Q: The target is an AsnC/Lrp ligand binding domain-containing transcription regulator from candidate division MSBL1, possibly just one domain of it.

Target: MSKFKFHLQLIGNGVEKMVEAIVLITTAVGMEEEVFDEVRKKPEVQKAVLITGQHDIMAIARADDIEEISKVLMTEVRNIDGVKSTSTSIVLR

Starting antibody Fv: VH: EVQLVQSGAEVKKPGASVKVSCKASGYTFTDYKMHWVRQAPGQGLEWIGGIRPYDGKTIYRRKFQGRVTMTADTSTSTVYMELSSLRSEDTAVYYCARRFGSRFDYWGQGTLVTVSS VL: DVQVTQSPSSLSASVGDRVTITCRSSQSILSELGINFLSWYLHKPGKAPQLLIYEASNRASGVPDRFSGSGSGTDFTLTISSLQPEDFATYYCMQMQYYPPTFGQGTKVEIK

Modelled complex:
């Protein structure tokens, strides 16, 4: 990574307001409570609730940038035993 | 039992640098950001900056930009804060604090840095 | 930077009193999803700060019931329902909706 590119990353350019996301999670049948317990332990997850309908869990995630949200979803949430799918929306306003 | 153990007190002259360490235990080090907060004598708490240990990304308060460097050593679960070009106004107790979401849930015991001529 | 101002700067109270400390932010710290990113800390001389309340009203683990938080947007309150001898300390609010995180100037609570 060039000195200029590295400098921009260290200054945290684009981190004026933290990023919020709504994460909708569908679990395997009977795994809702176990997945809920694991999801709410993630430091990036501000709030989680069990819900009815198409999805089983709604979580609010908060991070310093969009890349952090993507990493948490792809490596932390989707790897929880019992997660079948996730749907993520970045909060604009 | 989450624990943050900081290095010992330092006495420095103006213009010198200081490097304070914060060793973490009792949790997965790379899952949590570490921030630094200081308190000068008779003053309130002041945020300095933070580091994301899994990739080393940092964010610093503007007034410290160019004088502060934070690093993380994942092999020892230790975060370092180095403050250069010290002034008497930098005399303070320096705390590391673990970030959980938008709060600081665990704090180190503090490191007194005294800058005097 | 978002300024956070506490009131009062200091107070004296007796054991058993209800104590109220206010915290005012220069702009709303309520997120688009309805979360107030305001936390309260207790700080005693020679000790590390201790988290009391997060997201304006949630009590941190191990914090006694006598501590409660309320408020939204710009105006927040920490209440100690029955002051105990161990509660003499300086109390700080902090916002982290915006970078940089900022602390109030502190409220020193002294026991009569």
């Amino acid at each position: 990574m060039s000195k200029f590119k590295f400098h921009l990353q260290l200054i945290g350019n684009g981190v004026e307001k933290m990023v919020e996301a709504i994460v909708l999670i569908t679990t395997a049948v009977g795994m809702e409570e176990e997945v809920f317990d694991e999801v709410r332990k993630k430091p990036e997850v501000q709030k989680a609730v069990l819900i009815t309908g198409q999805h089983d869990i709604m979580a609010i995630a908060r991070a310093d940038d969009i890349e952090e949200i993507s990493k948490v979803l792809m490596t932390e949430v989707r790897n929880i035993d019992g997660v079948k799918s996730t749907s993520t929306s970045i909060v604009l306003r | 039992e989450v624990q943050l153990v900081q290095s010992g007190a330092e006495v420095k002259k103006p213009g010198a640098s200081v490097k304070v360490s914060c060793k973490a235990s009792g949790y997965t080090f790379t899952d949590y950001k570490m921030h630094w907060v200081r308190q000068a004598p008779g003053q309130g708490l002041e945020w300095i900056g933070g580091i994301r240990p899994y990739d080393g990304k940092t964010i610093y308060r503007r007034k410290f930009q160019g004088r502060v460097t934070m690093t993380a050593d994942t092999s020892t679960s230790t975060v370092y804060m180095e403050l250069s070009s010290l002034r008497s106004e930098d005399t303070a107790v320096y705390y590391c604090a673990r970030r959980f979401g938008s709060r600081f849930d665990y704090w180190g015991q503090g490191t007194l840095v005294t800058v005097s001529s | 930077d978002v300024q956070v101002t506490q009131s009062p700067s200091s107070l004296s109270a007796s054991v058993g009193d209800r104590v109220t400390i206010t915290c005012r932010s220069s702009q709303s710290i309520l997120s688009e999803l309805g979360i107030n990113f305001l936390s309260w800390y207790l700080h005693k001389p020679g000790k590390a700060p201790q988290l009391l309340i997060y997201e304006a009203s949630n009590r941190a683990s191990g914090v006694p019931d006598r501590f409660s938080g309320s408020g939204s947007g710009t105006d927040f309150t920490l209440t100690i329902s029955s002051l105990q001898p161990e509660d003499f300390a300086t109390y700080y609010c902090m916002q982290m909706q915006y970078y940089p995180p900022t602390f109030g100037q502190g409220t020193k609570v002294e026991i009569k």

How does this design sit?

A: Every structure and effect here is a prediction, with no binding measurements behind it. Numbering runs sequentially along each chain.

Heavy-chain K33, R52, K57 and R99 form salt bridges with the target's acidic patch of D64, D65 and E68, while CDR-H3 rests against target P43. Light-chain L33 nestles among target E20, I22, I60 and V91, and CDR-L3 hydrogen-bonds to target E16, R62 and D64.

Q: What does heavy-chain D31K with light-chain F37Y do?

A: It is predicted to improve binding and becomes the reference, the design to build on. Lysine turns a repulsion from target E76 into a salt bridge, despite lying near target K42. Tyrosine keeps the ring against target Q46 and R62 and adds a hydrogen bond to E20. Either substitution could be responsible.

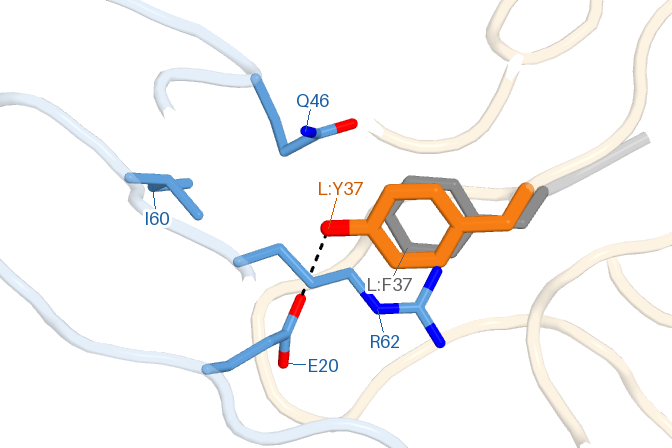
Light-chain F37Y, old side chain gray and new orange, with target E20, Q46, I60 and R62 in blue. Here and below, any dashes link polar atoms that lie close in one sampled model; the text counts only contacts that most of the models share.

Q: And heavy-chain F100E with light-chain Q27T?

A: Predicted affinity decreases. The phenylalanine lies against target K41, K42 and P43, whereas glutamate only grazes P43 and pairs with neither lysine. Threonine gives up just a faint contact with target V15, so lost ring packing seems the likelier cause.

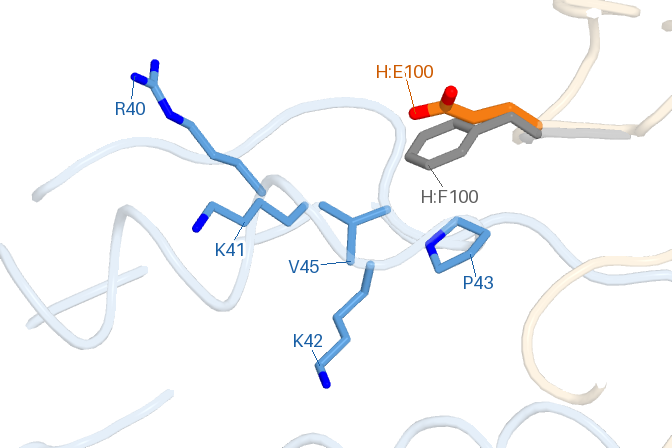
Heavy-chain F100E beside target K41, K42 and P43.

Q: What about light-chain S31I/I35Q?

A: This variant is predicted to impair binding. Isoleucine cannot make serine's hydrogen bond to target E20, and neighbouring light-chain E32 loses its salt bridge to target K17. Glutamine's contacts with target K47 and I60 apparently do not compensate.

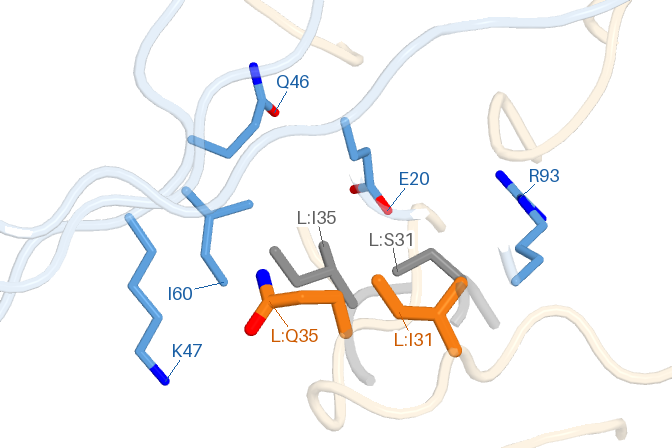
Light-chain S31I/I35Q with target E20, K47 and I60.

Q: How does light-chain E32V/I35E fare?

A: Predicted affinity is about the same, so the reference stays. Valine still rests on target V91 and R93 but forfeits salt bridges to K17 and R93. The new glutamate trades contact with target I60 for a salt bridge to K47, perhaps offsetting that loss.

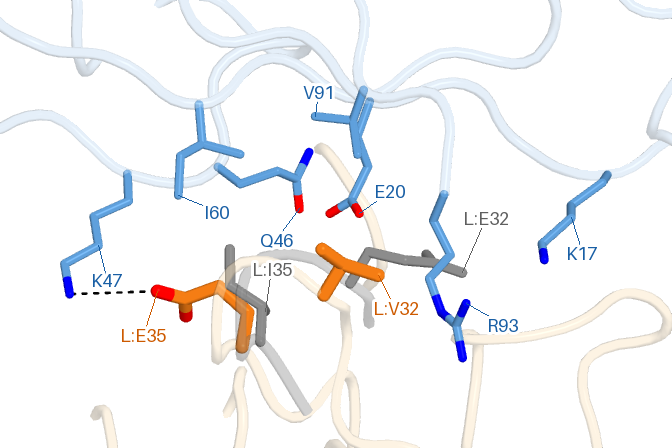
Light-chain E32V/I35E with target K17, K47, I60 and R93.

Q: Heavy-chain K31S with light-chain E32D?

A: Predicted binding hardly changes, and neither is kept. Serine drops the salt bridge to target E76, while the shorter aspartate pairs with target K17 but no longer R93. Neither lost bridge appears essential.

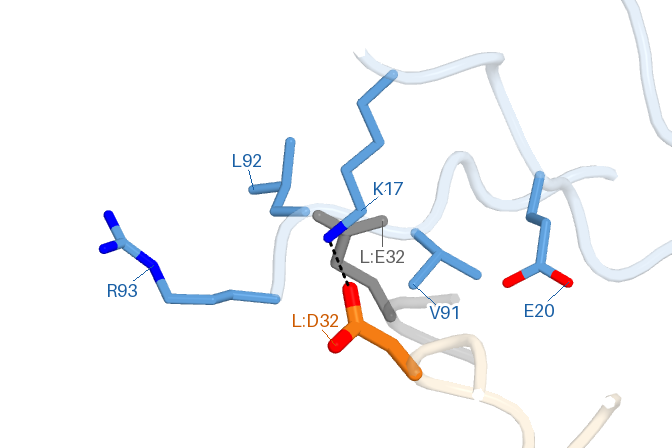
Light-chain E32D near target K17, V91 and R93.

Q: What happens with heavy-chain K33R and light-chain E32R?

A: Together they are predicted to impair binding. The heavy-chain arginine preserves the salt bridges to target D64 and E68. The light-chain arginine bonds to the backbone of target R93, but gives up glutamate's salt bridges and puts positive charge beside K17, a plausible penalty.

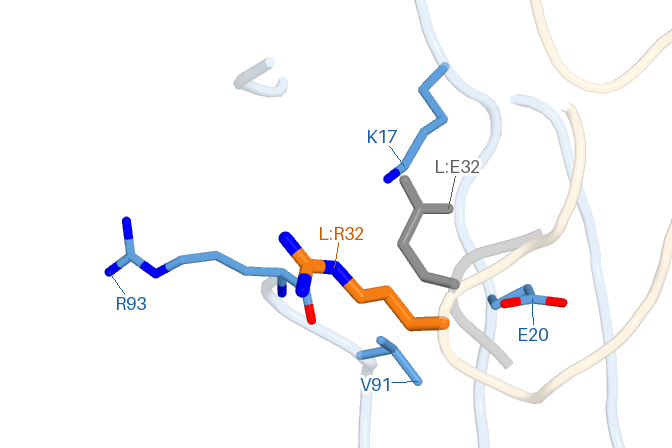
Light-chain E32R near target K17, V91 and R93.

Q: And heavy-chain G101Q with light-chain Y37F?

A: Here predicted affinity decreases. Glutamine reaches target Q46 and the V45 backbone, but glycine's backbone hydrogen bond to P43 disappears. Removing the tyrosine hydroxyl also removes its bond to target E20. Either loss may matter.

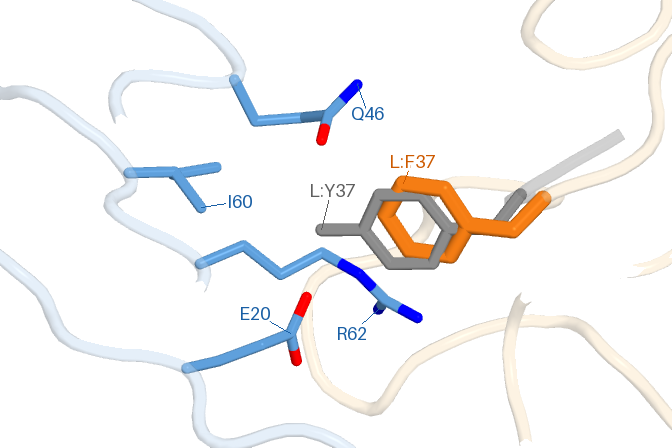
Light-chain Y37F with target E20, Q46 and R62.

Q: What of heavy-chain F100Q with light-chain Y37Q?

A: Predicted affinity holds roughly level, leaving the reference in place. Heavy-chain Q100 only brushes the target around P43, so a ring there is not indispensable. Light-chain Q37 hydrogen-bonds to target Q46 instead of E20 and stays against R62, which may compensate.

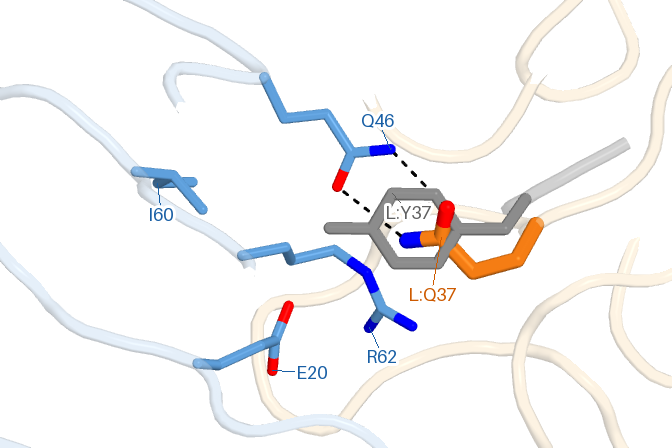
Light-chain Y37Q with target E20, Q46 and R62.

Q: Heavy-chain R99V with light-chain Y99T?

A: Binding is predicted to stay much the same, and the pair is not adopted. Both positions lose contact with target M18 and D64, though threonine retains the backbone hydrogen bond to E16. The contacts do not explain why this costs so little.

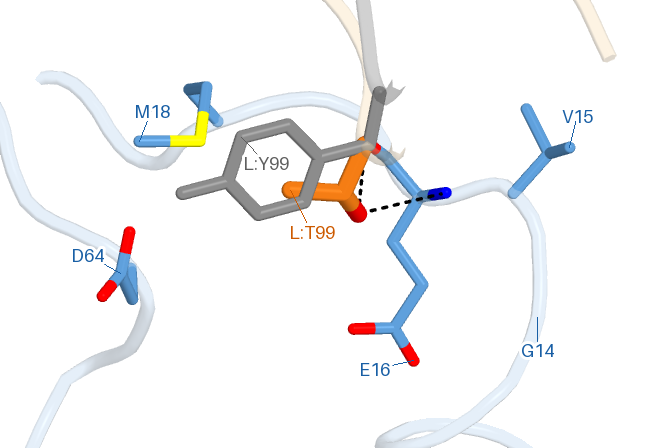
Light-chain Y99T beside target E16, M18 and D64.

Q: How about heavy-chain G101K with light-chain M96F?

A: Predicted affinity increases, making this variant the reference. Lysine keeps the backbone bond to target P43, lies along P43 and Q46, and hydrogen-bonds to the backbone of R40, K42 and V45. Carbonyls exposed at a helix end generally suit a positive amine. Phenylalanine repeats methionine's contacts with target M18 and R62. That suggests lysine contributes more, although no variant isolates it.

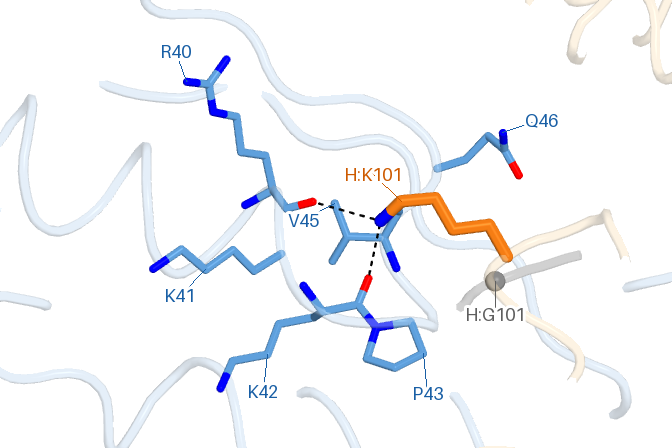
Heavy-chain G101K with target R40, K42, P43 and V45.

Q: What does heavy-chain Y32L/I59Y do?

A: It is predicted to impair binding. Leucine still meets target P43, and the new tyrosine contacts D64 where isoleucine only skimmed E16. However, heavy-chain K101 loses its bonds to target K42 and P43, so the cost may be indirect.

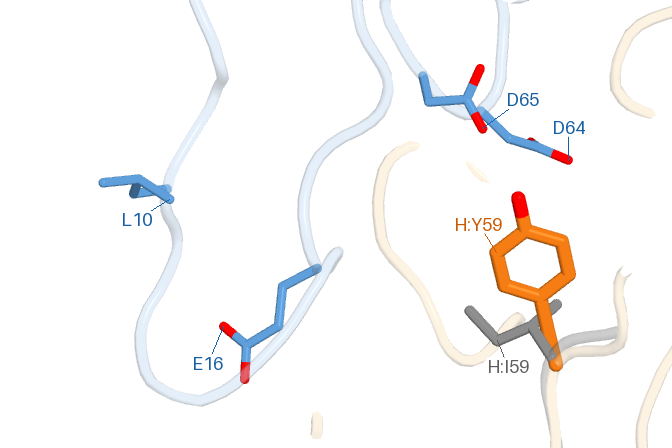
Heavy-chain I59Y near target E16, D64 and D65.

Q: And heavy-chain K101Q with light-chain Y37F?

A: Relative to the reference, predicted affinity decreases. Glutamine bonds to target V45 and Q46 but lets go of R40, K42 and P43, and phenylalanine again cannot bond to target E20. Their effects cannot be separated.

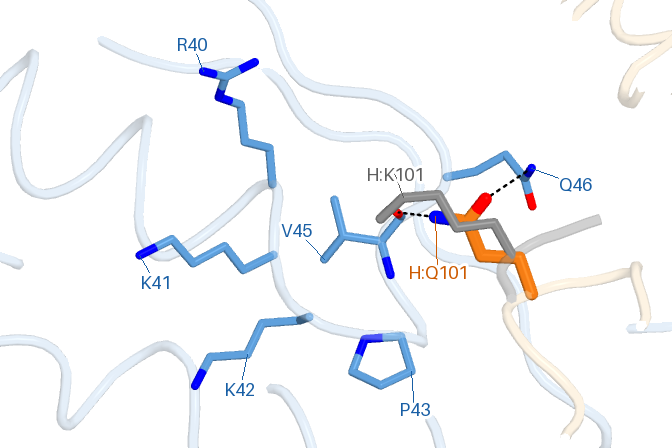
Heavy-chain K101Q with target R40, K42, V45 and Q46.

Q: Light-chain L33Y/I35T?

A: The pair is predicted to impair binding. Tyrosine stays on target I60 and V91 and gains a backbone-mediated bond to K47, but loses leucine's contacts with E20 and I22, perhaps because the ring fits less well. Light-chain position 35 makes only glancing contact before and after.

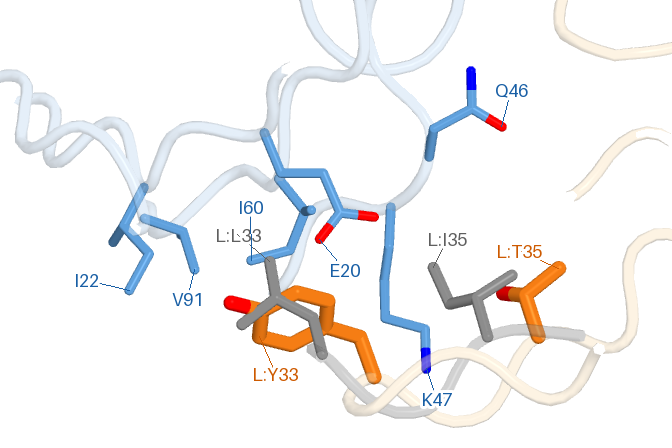
Light-chain L33Y/I35T with target I22, K47, I60 and V91.

Q: What about heavy-chain K33Y with light-chain E32Q?

A: Predicted affinity decreases. Tyrosine touches target D64 but cannot replace lysine's salt bridges to D64 and E68, while glutamine loses the bridge to target K17. Poorer charge pairing is the likely reason.

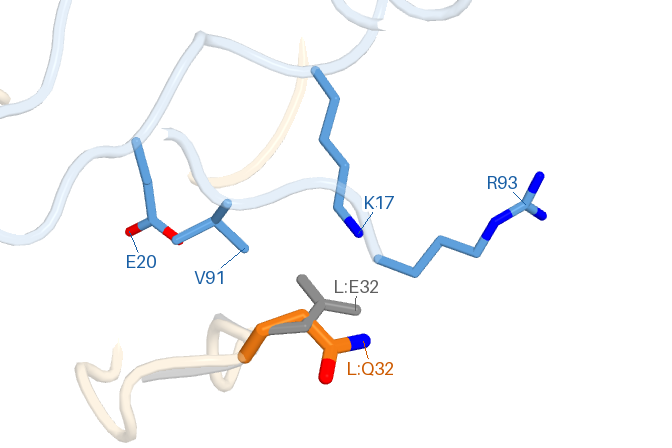
Light-chain E32Q near target K17, V91 and R93.

Q: And heavy-chain K101Q with light-chain E32S?

A: This too is predicted to impair binding. Glutamine holds the target backbone at P43 and V45 but not R40 or K42. Serine exchanges the salt bridge to target K17 for a bond to the R93 backbone. Both changes may contribute.

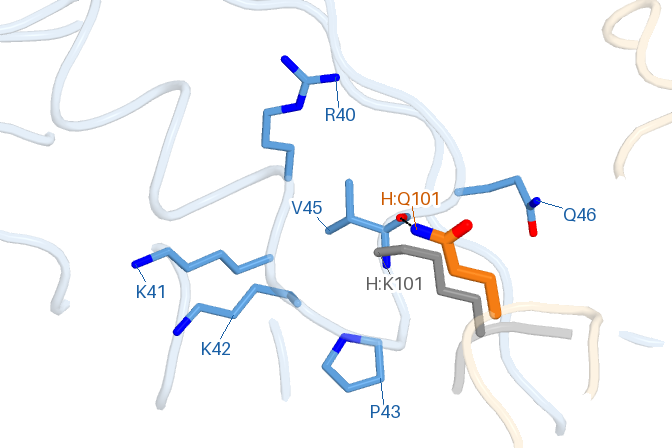
Heavy-chain K101Q beside target R40, K42, P43 and V45.

Q: Which design is best overall?

A: The one carrying heavy-chain D31K/G101K and light-chain F37Y/M96F. Its predicted binding is far better than the starting design's, with moderate confidence in the modelled interface.

Final design: VH: EVQLVQSGAEVKKPGASVKVSCKASGYTFTKYKMHWVRQAPGQGLEWIGGIRPYDGKTIYRRKFQGRVTMTADTSTSTVYMELSSLRSEDTAVYYCARRFKSRFDYWGQGTLVTVSS VL: DVQVTQSPSSLSASVGDRVTITCRSSQSILSELGINYLSWYLHKPGKAPQLLIYEASNRASGVPDRFSGSGSGTDFTLTISSLQPEDFATYYCMQFQYYPPTFGQGTKVEIK

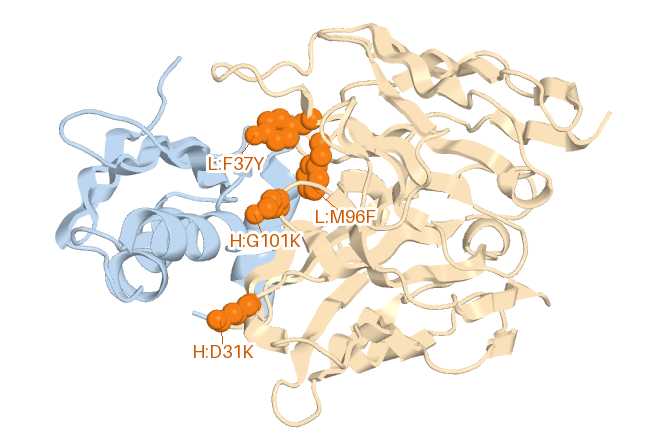
The final complex, target pale blue and binder pale orange, with side chains that differ from the start as orange spheres.

Q: So what does this target want from a binder?

A: The predictions favor positive heavy-chain side chains: K101 against the target backbone from R40 to V45, and K33, R52 and K57 facing the acidic patch, though the latter two are never varied. Heavy-chain K31 complements target E76, but serine seems tolerable there.

On the light chain, they favor an aliphatic L33 against target I22, I60 and V91, and a side chain at position 37 that can hydrogen-bond to target E20 or Q46. Light-chain F96 is accommodated beside target M18.

They disfavor glutamate at heavy-chain 100, glutamine at heavy-chain 101, arginine at light-chain 32, and tyrosine at position 33 of either chain. Because every variant pairs substitutions, each single-position preference remains an inference.